Side-chain replacements in an antibody Fv directed at a DUF3791 domain-containing protein

The target is a DUF3791 domain-containing protein from Eubacteriales.

Target sequence: MRKDAKQYMLSVVETIIKKYNLSEIESYRLVKYSFLYDSLVKFPDETFHDDIETNADIIYGDYISENLLKM

Starting Fv, with heavy (HC) and light (LC) chains each numbered sequentially: VH: QVQLPESGPRLVKPSETLSLTCSVSGESTLNDDYEWTWIRQHPGKGLEWIGNIIYTGRTVYSPSLKTRLTISIDTSKNQFYLRLNSATAADTAVYYCARASPPDGLPYYFYLRIDVWGQGTTVTVSS VL: DIVMTQSPLSLPVTPGEPASISCRSSQSLLTSRGNNPLDWYLQKPGQSPQLLIYLASNRFSGVPDRFSGSGSGTYFTLKISRVEAEDVGVYYCMQNFVFPYTFGQGTKVEIK

The predicted pose of the binder on its target:
Amino acid sequence: MRKDAKQYMLSVVETIIKKYNLSEIESYRLVKYSFLYDSLVKFPDETFHDDIETNADIIYGDYISENLLKM
Amino acid sequence: QVQLPESGPRLVKPSETLSLTCSVSGESTLNDDYEWTWIRQHPGKGLEWIGNIIYTGRTVYSPSLKTRLTISIDTSKNQFYLRLNSATAADTAVYYCARASPPDGLPYYFYLRIDVWGQGTTVTVSS
Amino acid sequence: DIVMTQSPLSLPVTPGEPASISCRSSQSLLTSRGNNPLDWYLQKPGQSPQLLIYLASNRFSGVPDRFSGSGSGTYFTLKISRVEAEDVGVYYCMQNFVFPYTFGQGTKVEIK
């Protein structure tokens, strides 16, 4: 993964930590195993135009849907 | 052929800091697929998970130890570390470092299993 | 915290006979995807633990097919179809569904 794409990914992780108060490692896992990781590997320049907070909200929303009673 | 030898002092006095090093060989701690783990085993008792760390330095800690616990990583030395402050006799245990890895073939799957364990090092907390 | 409870705590066996170990969790481990994040480890005498089974029923690489895992939700079983002398040691279940990860108290398997 390109260095700038990795920085974008880590910014999404940080947003999940701050906005949803999810543990650092769980937030990292959510982003790493999400659609966004694939997008950043394959189409980084296109992906940078997407809003970081919007991607964080989508990834966290998918997590909640998978584990509805966990949170 | 991944190996995870633990090292550090075997005797720690009460109230002092327990400090251990895990030296990773056969795999890079920069590999973002893996998490690096500390686990301990009390005398005559079972296993207790301590915490995980990733290459960014982010961690998750057992809540029972969190207030005394620091796990850190130095990817340039391919090592990660355990510090447990204010040691007591209850911290006497065999300490393992280990690797947690994802199951094959599922990019959205993140229930990591502990697939490589160090040989363990005994730490005794005693006057 | 999810409490993991193993039974029996001690299991004397005769080589060639089957063995069965159970593990119960205080909360369901069944995910919305239908998996159960429940691993089994064996610690042979004088050795570090080793992974046997992950996600309740999958054998880890190199683990003999006499070992099988089953169960879902709150009740899980590890079975050895024919115990061999090398199978002695302490067996642990562990849940890796939620932090903190927690182990069962262990089941000591030994030749009687």

All structures and binding effects described here are computed, and none has been measured.

The first candidate is HC L30S+Y109R. In the starting Fv, HC Leu30 in CDR-H1 has no consistent target contact, and HC Tyr109 in CDR-H3 only grazes target Tyr33. When the pair is introduced, the predicted complex is tighter, and this candidate becomes the parent. HC Ser30 remains off the target, while HC Arg109 packs against Tyr33. That packing may outweigh the loss of two contacts, HC Glu35 with target Ile25 and LC Ser32 with target Glu66, although neither replacement is tested alone.

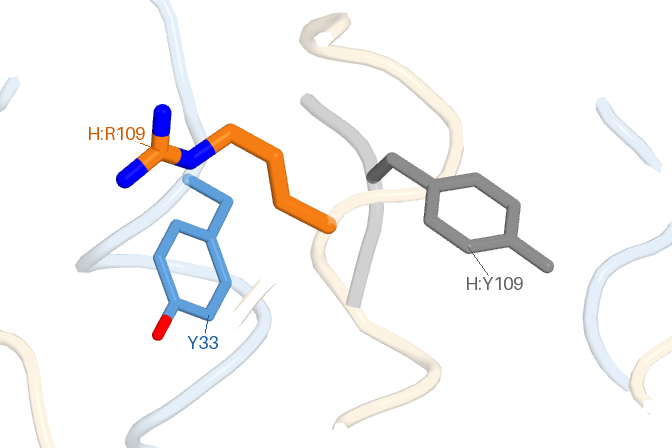
HC Y109R beside target Tyr33, with the old side chain in gray, the new one in orange and target residues in blue. Throughout, dashed lines are the polar contacts of just the one model drawn; the text follows the consensus of the predictions, so the two can differ.

HC R109G + LC R33L alters the arginine on target Tyr33 and a CDR-L1 arginine that packs against and forms a salt bridge with target Glu66. In the parent, this pair appears strongly unfavorable to predicted binding. No reliable pose emerges. Losing a packing side chain and a charge pair together could explain the decline.

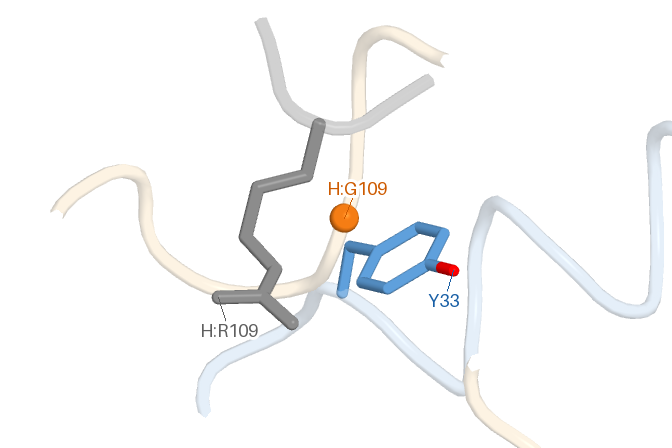
HC R109G near target Tyr33, with the candidate superposed on the parent's pose.

In HC E35W+V60M+L112Y, the outgoing Glu35 (CDR-H1) pairs with target Arg29, Val60 (CDR-H2) rests on target Ile25, and Leu112 (CDR-H3) lies against target Arg29 and Tyr33. With these replacements, the Fv is expected to bind much worse. Its placement is uncertain, but three larger side chains may crowd the interface, and the acidic partner of Arg29 is gone.

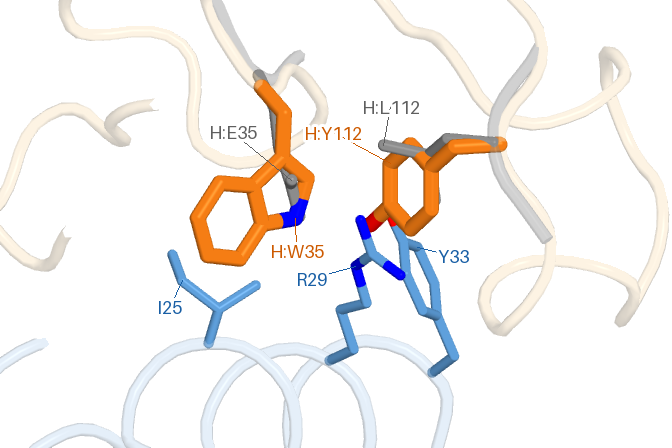
HC L112Y and E35W near target Ile25, Arg29 and Tyr33, superposed on the parent's pose.

LC F99Y adds a hydroxyl to a CDR-L3 ring that packs against target Ile25, Glu26 and Arg29. After this replacement, the predicted affinity is lower. The model settles on no dependable pose, so the suggestion that this snug site accommodates a hydroxyl poorly is tentative.

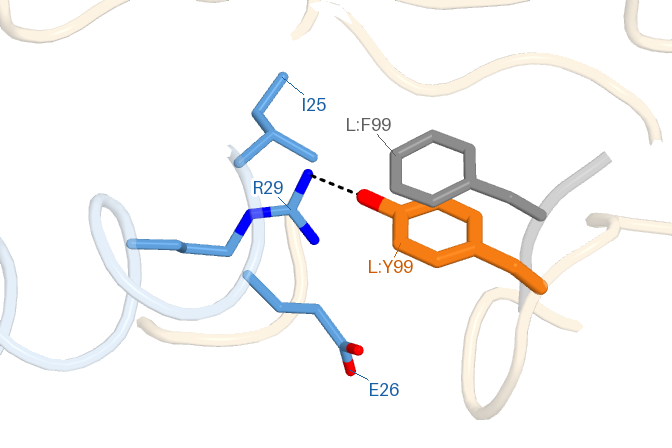
LC F99Y with target Ile25, Glu26 and Arg29.

HC R58Y replaces a CDR-H2 arginine that forms salt bridges with target Glu14 and Glu24 and packs against the latter. Modelled engagement of the target intensifies greatly, and the candidate becomes the parent. HC Tyr58 lies against target Val13, Glu14, Ile17, Glu24, Ile25 and Tyr28 and hydrogen-bonds to Glu14. HC Glu35 also regains target Ile25, and the HC Thr59 backbone bonds to Glu24. Covering this largely nonpolar patch between helices with a ring is probably worth more than the two salt bridges.

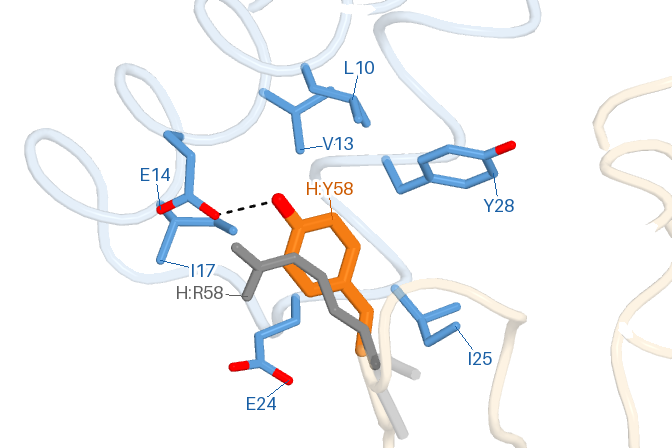
HC R58Y among target Leu10, Val13, Glu14, Ile17, Glu24, Ile25 and Tyr28.

HC Y58V+L106Y exchanges that ring, along with a CDR-H3 leucine that has no regular target contact. Following these replacements, the computed complex is far less stable. HC Val58 reaches only target Glu24 and Ile25, and the contacts of HC Thr56 with target Leu10 and HC Thr59 with Glu24 lapse. HC Tyr106 finds target Ser34 and the Phe35 backbone, which apparently cannot compensate for the uncovered patch.

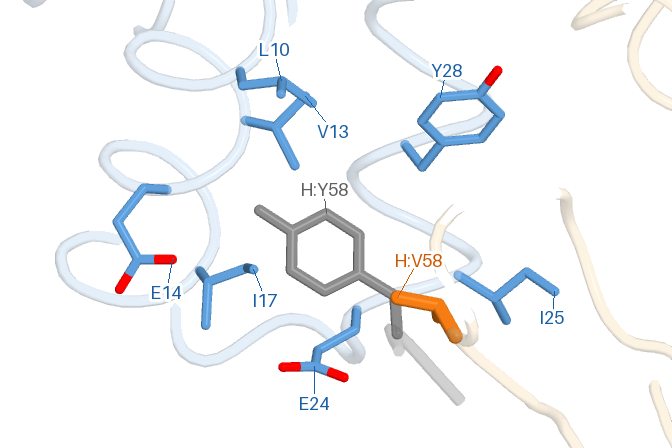
HC Y58V among target Leu10, Val13, Glu14, Ile17, Glu24, Ile25 and Tyr28.

In HC D32G+Y111F, the original CDR-H1 aspartate has salt bridges to target Lys6 and Lys32 and backbone hydrogen bonds with target Tyr28 and Lys32, whereas HC Tyr111 has no lasting contact. When both are replaced, the predicted complex is about as tight, and the parent is retained. HC Gly32 keeps only the bond to Tyr28, and HC Phe111 stays clear of the target. The salt bridges seem to contribute little, perhaps because water competes for them.

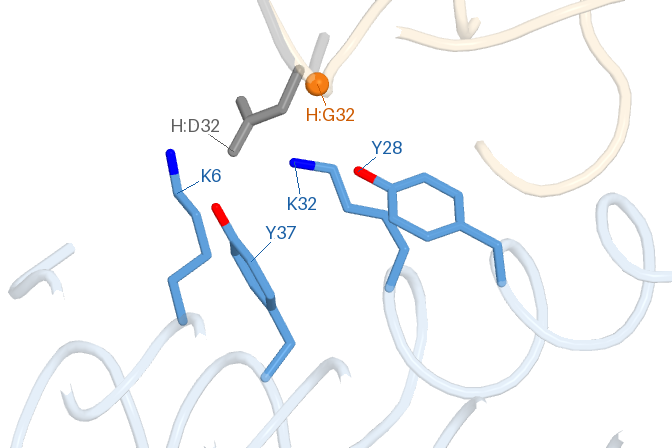
HC D32G with target Lys6, Tyr28, Lys32 and Tyr37.

HC D33G+R109M removes a CDR-H1 salt bridge to target Lys32 and the arginine lying on target Tyr33. The pair seems inconsequential for predicted binding and is not kept. Each new residue merely brushes its former partner, suggesting that neither contact is essential in this parent.

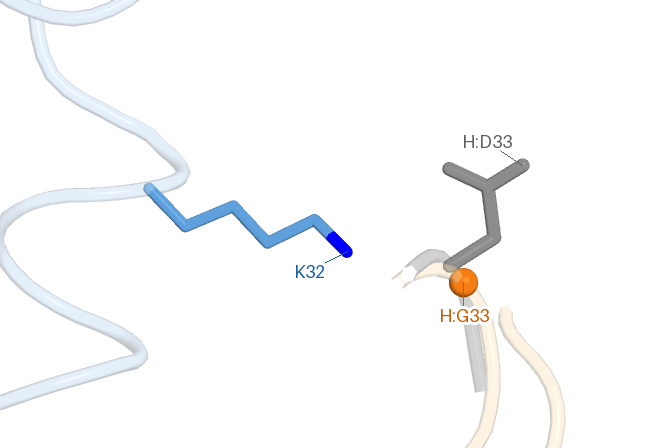
HC D33G beside target Lys32.

HC E35S shortens the glutamate that packs against target Ile25 and pairs with target Arg29. With serine here, the Fv is expected to bind much worse. No trustworthy pose results, but serine has neither the reach nor the charge to pair with Arg29. This single replacement points to that salt bridge, with the accompanying packing, as a mainstay of the interface.

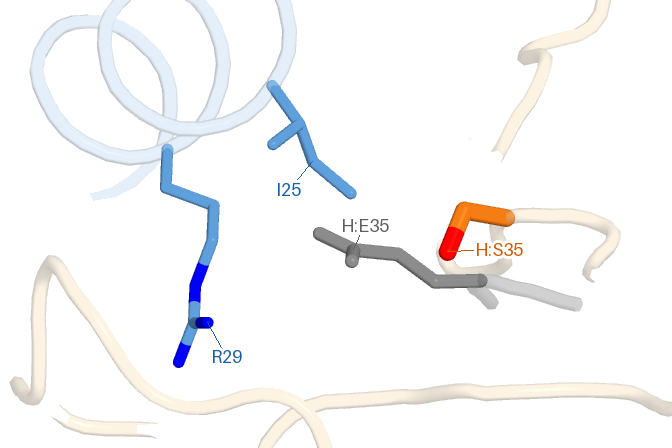
HC E35S with target Ile25 and Arg29.

HC V60G + LC S32L changes a valine resting on target Ser23 and Ile25 and a CDR-L1 serine just within reach of target Glu66. Afterward, the predicted affinity is about the same, and the parent stands. HC Gly60 nearly loses both contacts, while LC Leu32 packs against target Glu66 and Leu69. The loss and gain may cancel, or both may be minor.

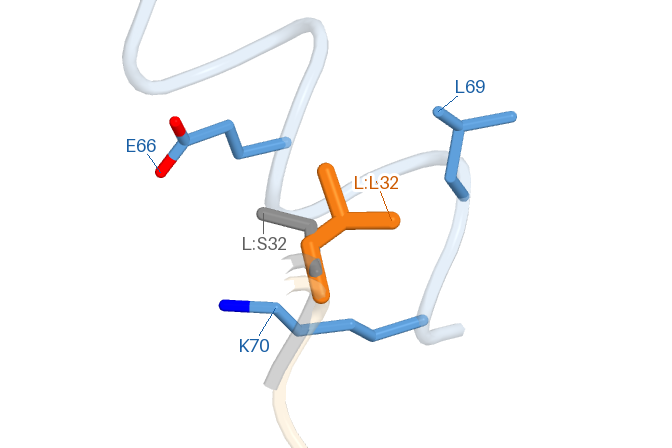
LC S32L with target Glu66, Leu69 and Lys70.

HC Y58F removes the hydroxyl from the ring that covers the target's Val13 and Ile17 patch and hydrogen-bonds to Glu14. Modelled engagement persists essentially unchanged, and the parent keeps tyrosine. HC Phe58 lacks the bond but still packs against target Val13, Ile17, Glu24 and Tyr28. The ring therefore seems to supply most of the benefit.

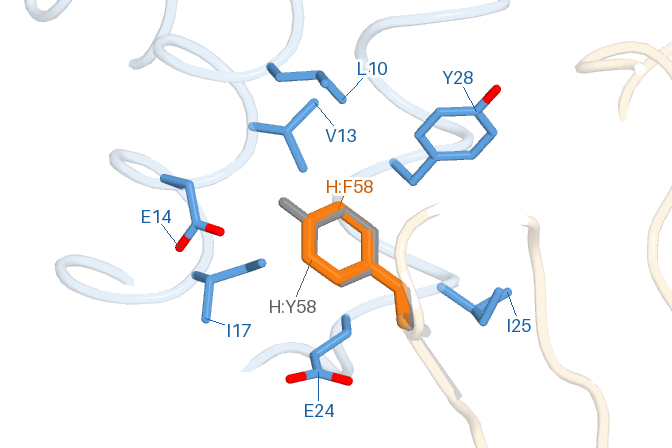
HC Y58F among target Leu10, Val13, Glu14, Ile17, Glu24, Ile25 and Tyr28.

HC D33I + LC S32G replaces the aspartate paired with target Lys32 and the serine grazing target Glu66. Following these replacements, the computed complex is about equally stable, and neither is adopted. HC Ile33 and LC Gly32 make only glancing contact with target Lys32 and Lys70, respectively. Both positions appear permissive.

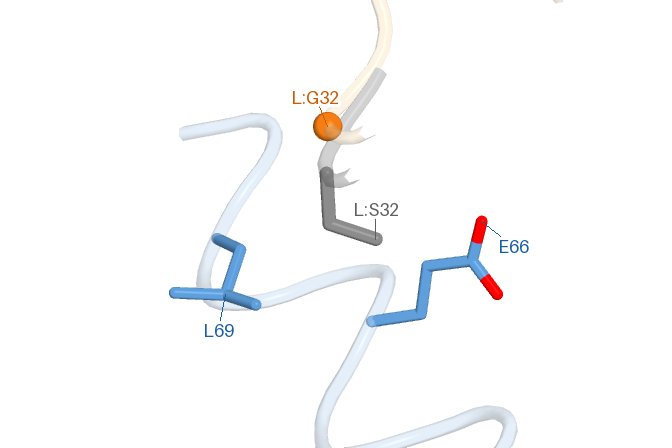
LC S32G near target Glu66 and Leu69.

LC T31Y+F99Y alters a CDR-L1 threonine without stable contacts and the phenylalanine on target Ile25, Glu26 and Arg29. When the two tyrosines are introduced, the predicted complex is weaker. LC Tyr31 hydrogen-bonds to target Glu66 and packs against target Lys70. LC Tyr99 keeps Glu26 but leaves Ile25 and trades packing on Arg29 for a hydrogen bond. As F99Y is also unfavorable alone, the lost packing is the likelier cause.

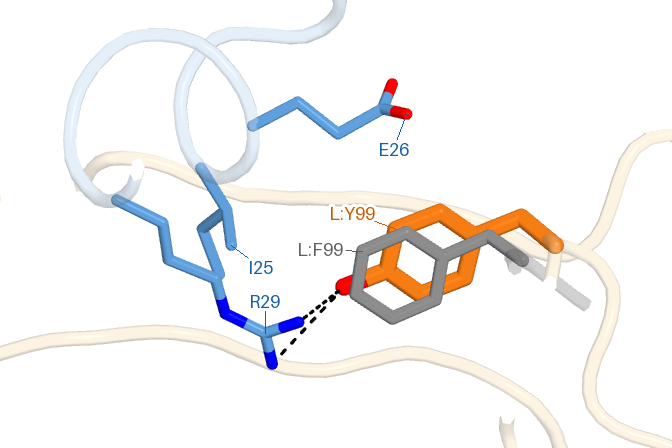
LC F99Y with target Ile25, Glu26 and Arg29.

HC Y58H puts a smaller, more polar ring in place of the tyrosine spanning target Val13, Glu14, Ile17, Glu24, Ile25 and Tyr28. In the parent, it appears strongly unfavorable to predicted binding. HC His58 preserves the hydrogen bond to Glu14 but packs only against Glu24. Together with the phenylalanine result, this suggests that nonpolar coverage matters much more than the bond.

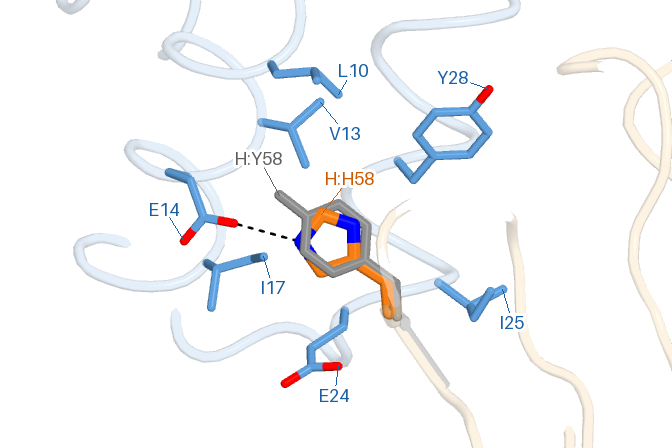
HC Y58H among target Leu10, Val13, Glu14, Ile17, Glu24, Ile25 and Tyr28.

HC I54D + LC S32D introduces acids at a CDR-H2 isoleucine packed against target Ile25 and Tyr28 and at the serine near target Glu66. With both in place, the Fv is expected to bind much worse. It adopts a different pose, in which HC Asp54 pairs with target Lys32 and hydrogen-bonds to target Tyr37, and LC Asp32 skims target Asn21. Burial of one charge against nonpolar residues, or repulsion of the other by Glu66, could disfavor the original arrangement.

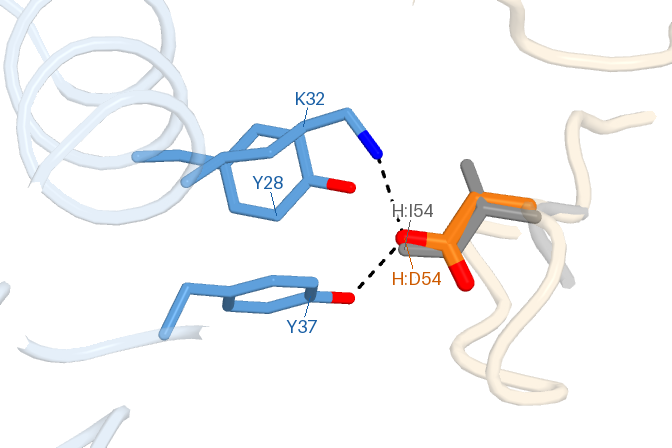
HC I54D with target Tyr28, Lys32 and Tyr37, the parent being superposed on the candidate's pose.

HC A100L+Y108A+F110P lies wholly in CDR-H3, where Ala100 and Tyr108 make no persistent target contact and Phe110 packs against target Arg29, Leu30 and Tyr33. After these replacements, the predicted affinity is higher, and the candidate becomes the parent. HC Leu100 and Ala108 remain off the target, HC Pro110 touches only Tyr33, and HC Asp32 and Asp33 lose their salt bridges to target Lys32. The contacts do not explain the gain. Proline might stiffen the loop, but no replacement can be credited individually.

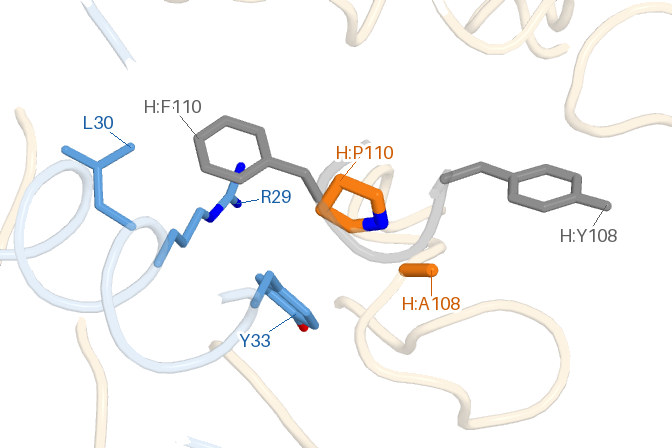
HC F110P and Y108A with target Arg29, Leu30 and Tyr33.

HC D32S+I53L + LC F99L changes an aspartate bonded to target Lys6 and Lys32, a CDR-H2 isoleucine marginally touching target Ile25, and the phenylalanine on target Glu26 and Arg29. Modelled engagement wanes sharply. HC Ser32 loses the Lys6 salt bridge, HC Leu53 remains marginal, and both LC Leu99 and HC Leu112 lose contact with Arg29. Since an earlier candidate tolerates glycine at HC position 32, reduced packing around Arg29 is the more plausible cause.

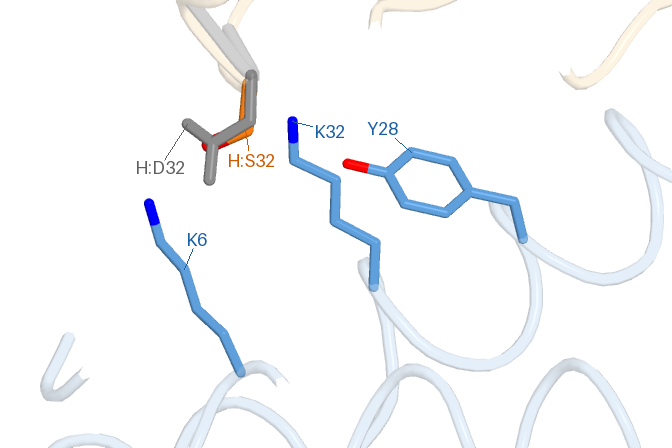
HC D32S with target Lys6, Tyr28 and Lys32.

The best design overall carries HC L30S+R58Y+A100L+Y108A+Y109R+F110P and an unchanged LC. It is predicted to bind far better than the starting Fv, with a confidently modelled interface.

Final Fv: VH: QVQLPESGPRLVKPSETLSLTCSVSGESTSNDDYEWTWIRQHPGKGLEWIGNIIYTGYTVYSPSLKTRLTISIDTSKNQFYLRLNSATAADTAVYYCARLSPPDGLPARPYLRIDVWGQGTTVTVSS VL: DIVMTQSPLSLPVTPGEPASISCRSSQSLLTSRGNNPLDWYLQKPGQSPQLLIYLASNRFSGVPDRFSGSGSGTYFTLKISRVEAEDVGVYYCMQNFVFPYTFGQGTKVEIK

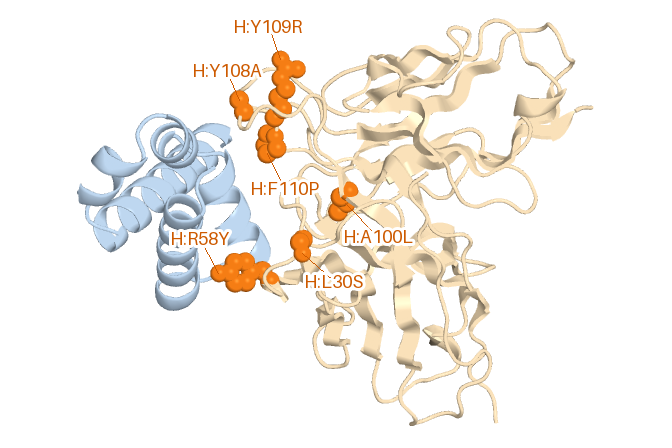
The final complex, with the target in pale blue, the Fv in pale orange and side chains that differ from the start as orange spheres.

The predictions favor a binder that satisfies two regions of this target. The patch around target Val13, Ile17 and Tyr28 calls for tyrosine or phenylalanine at HC position 58, probably supported by nonpolar HC Ile54. Target Arg29 and its neighbors call for glutamate at HC position 35 and phenylalanine at LC position 99, with HC Leu112 and LC Tyr101 completing the contacts. The CDR-H3 replacements near target Tyr33 are favored as groups, while the salt bridges to target Lys6 and Lys32 appear dispensable. The predictions argue against arginine, histidine or a short side chain at HC 58, loss of the acid at HC 35, and tyrosine at LC 99. On evidence from combined replacements only, they also discourage leucine at LC 99, added bulk around target Ile25 and Arg29, acids at HC 54 and LC 32, and removing LC Arg33 together with HC Arg109.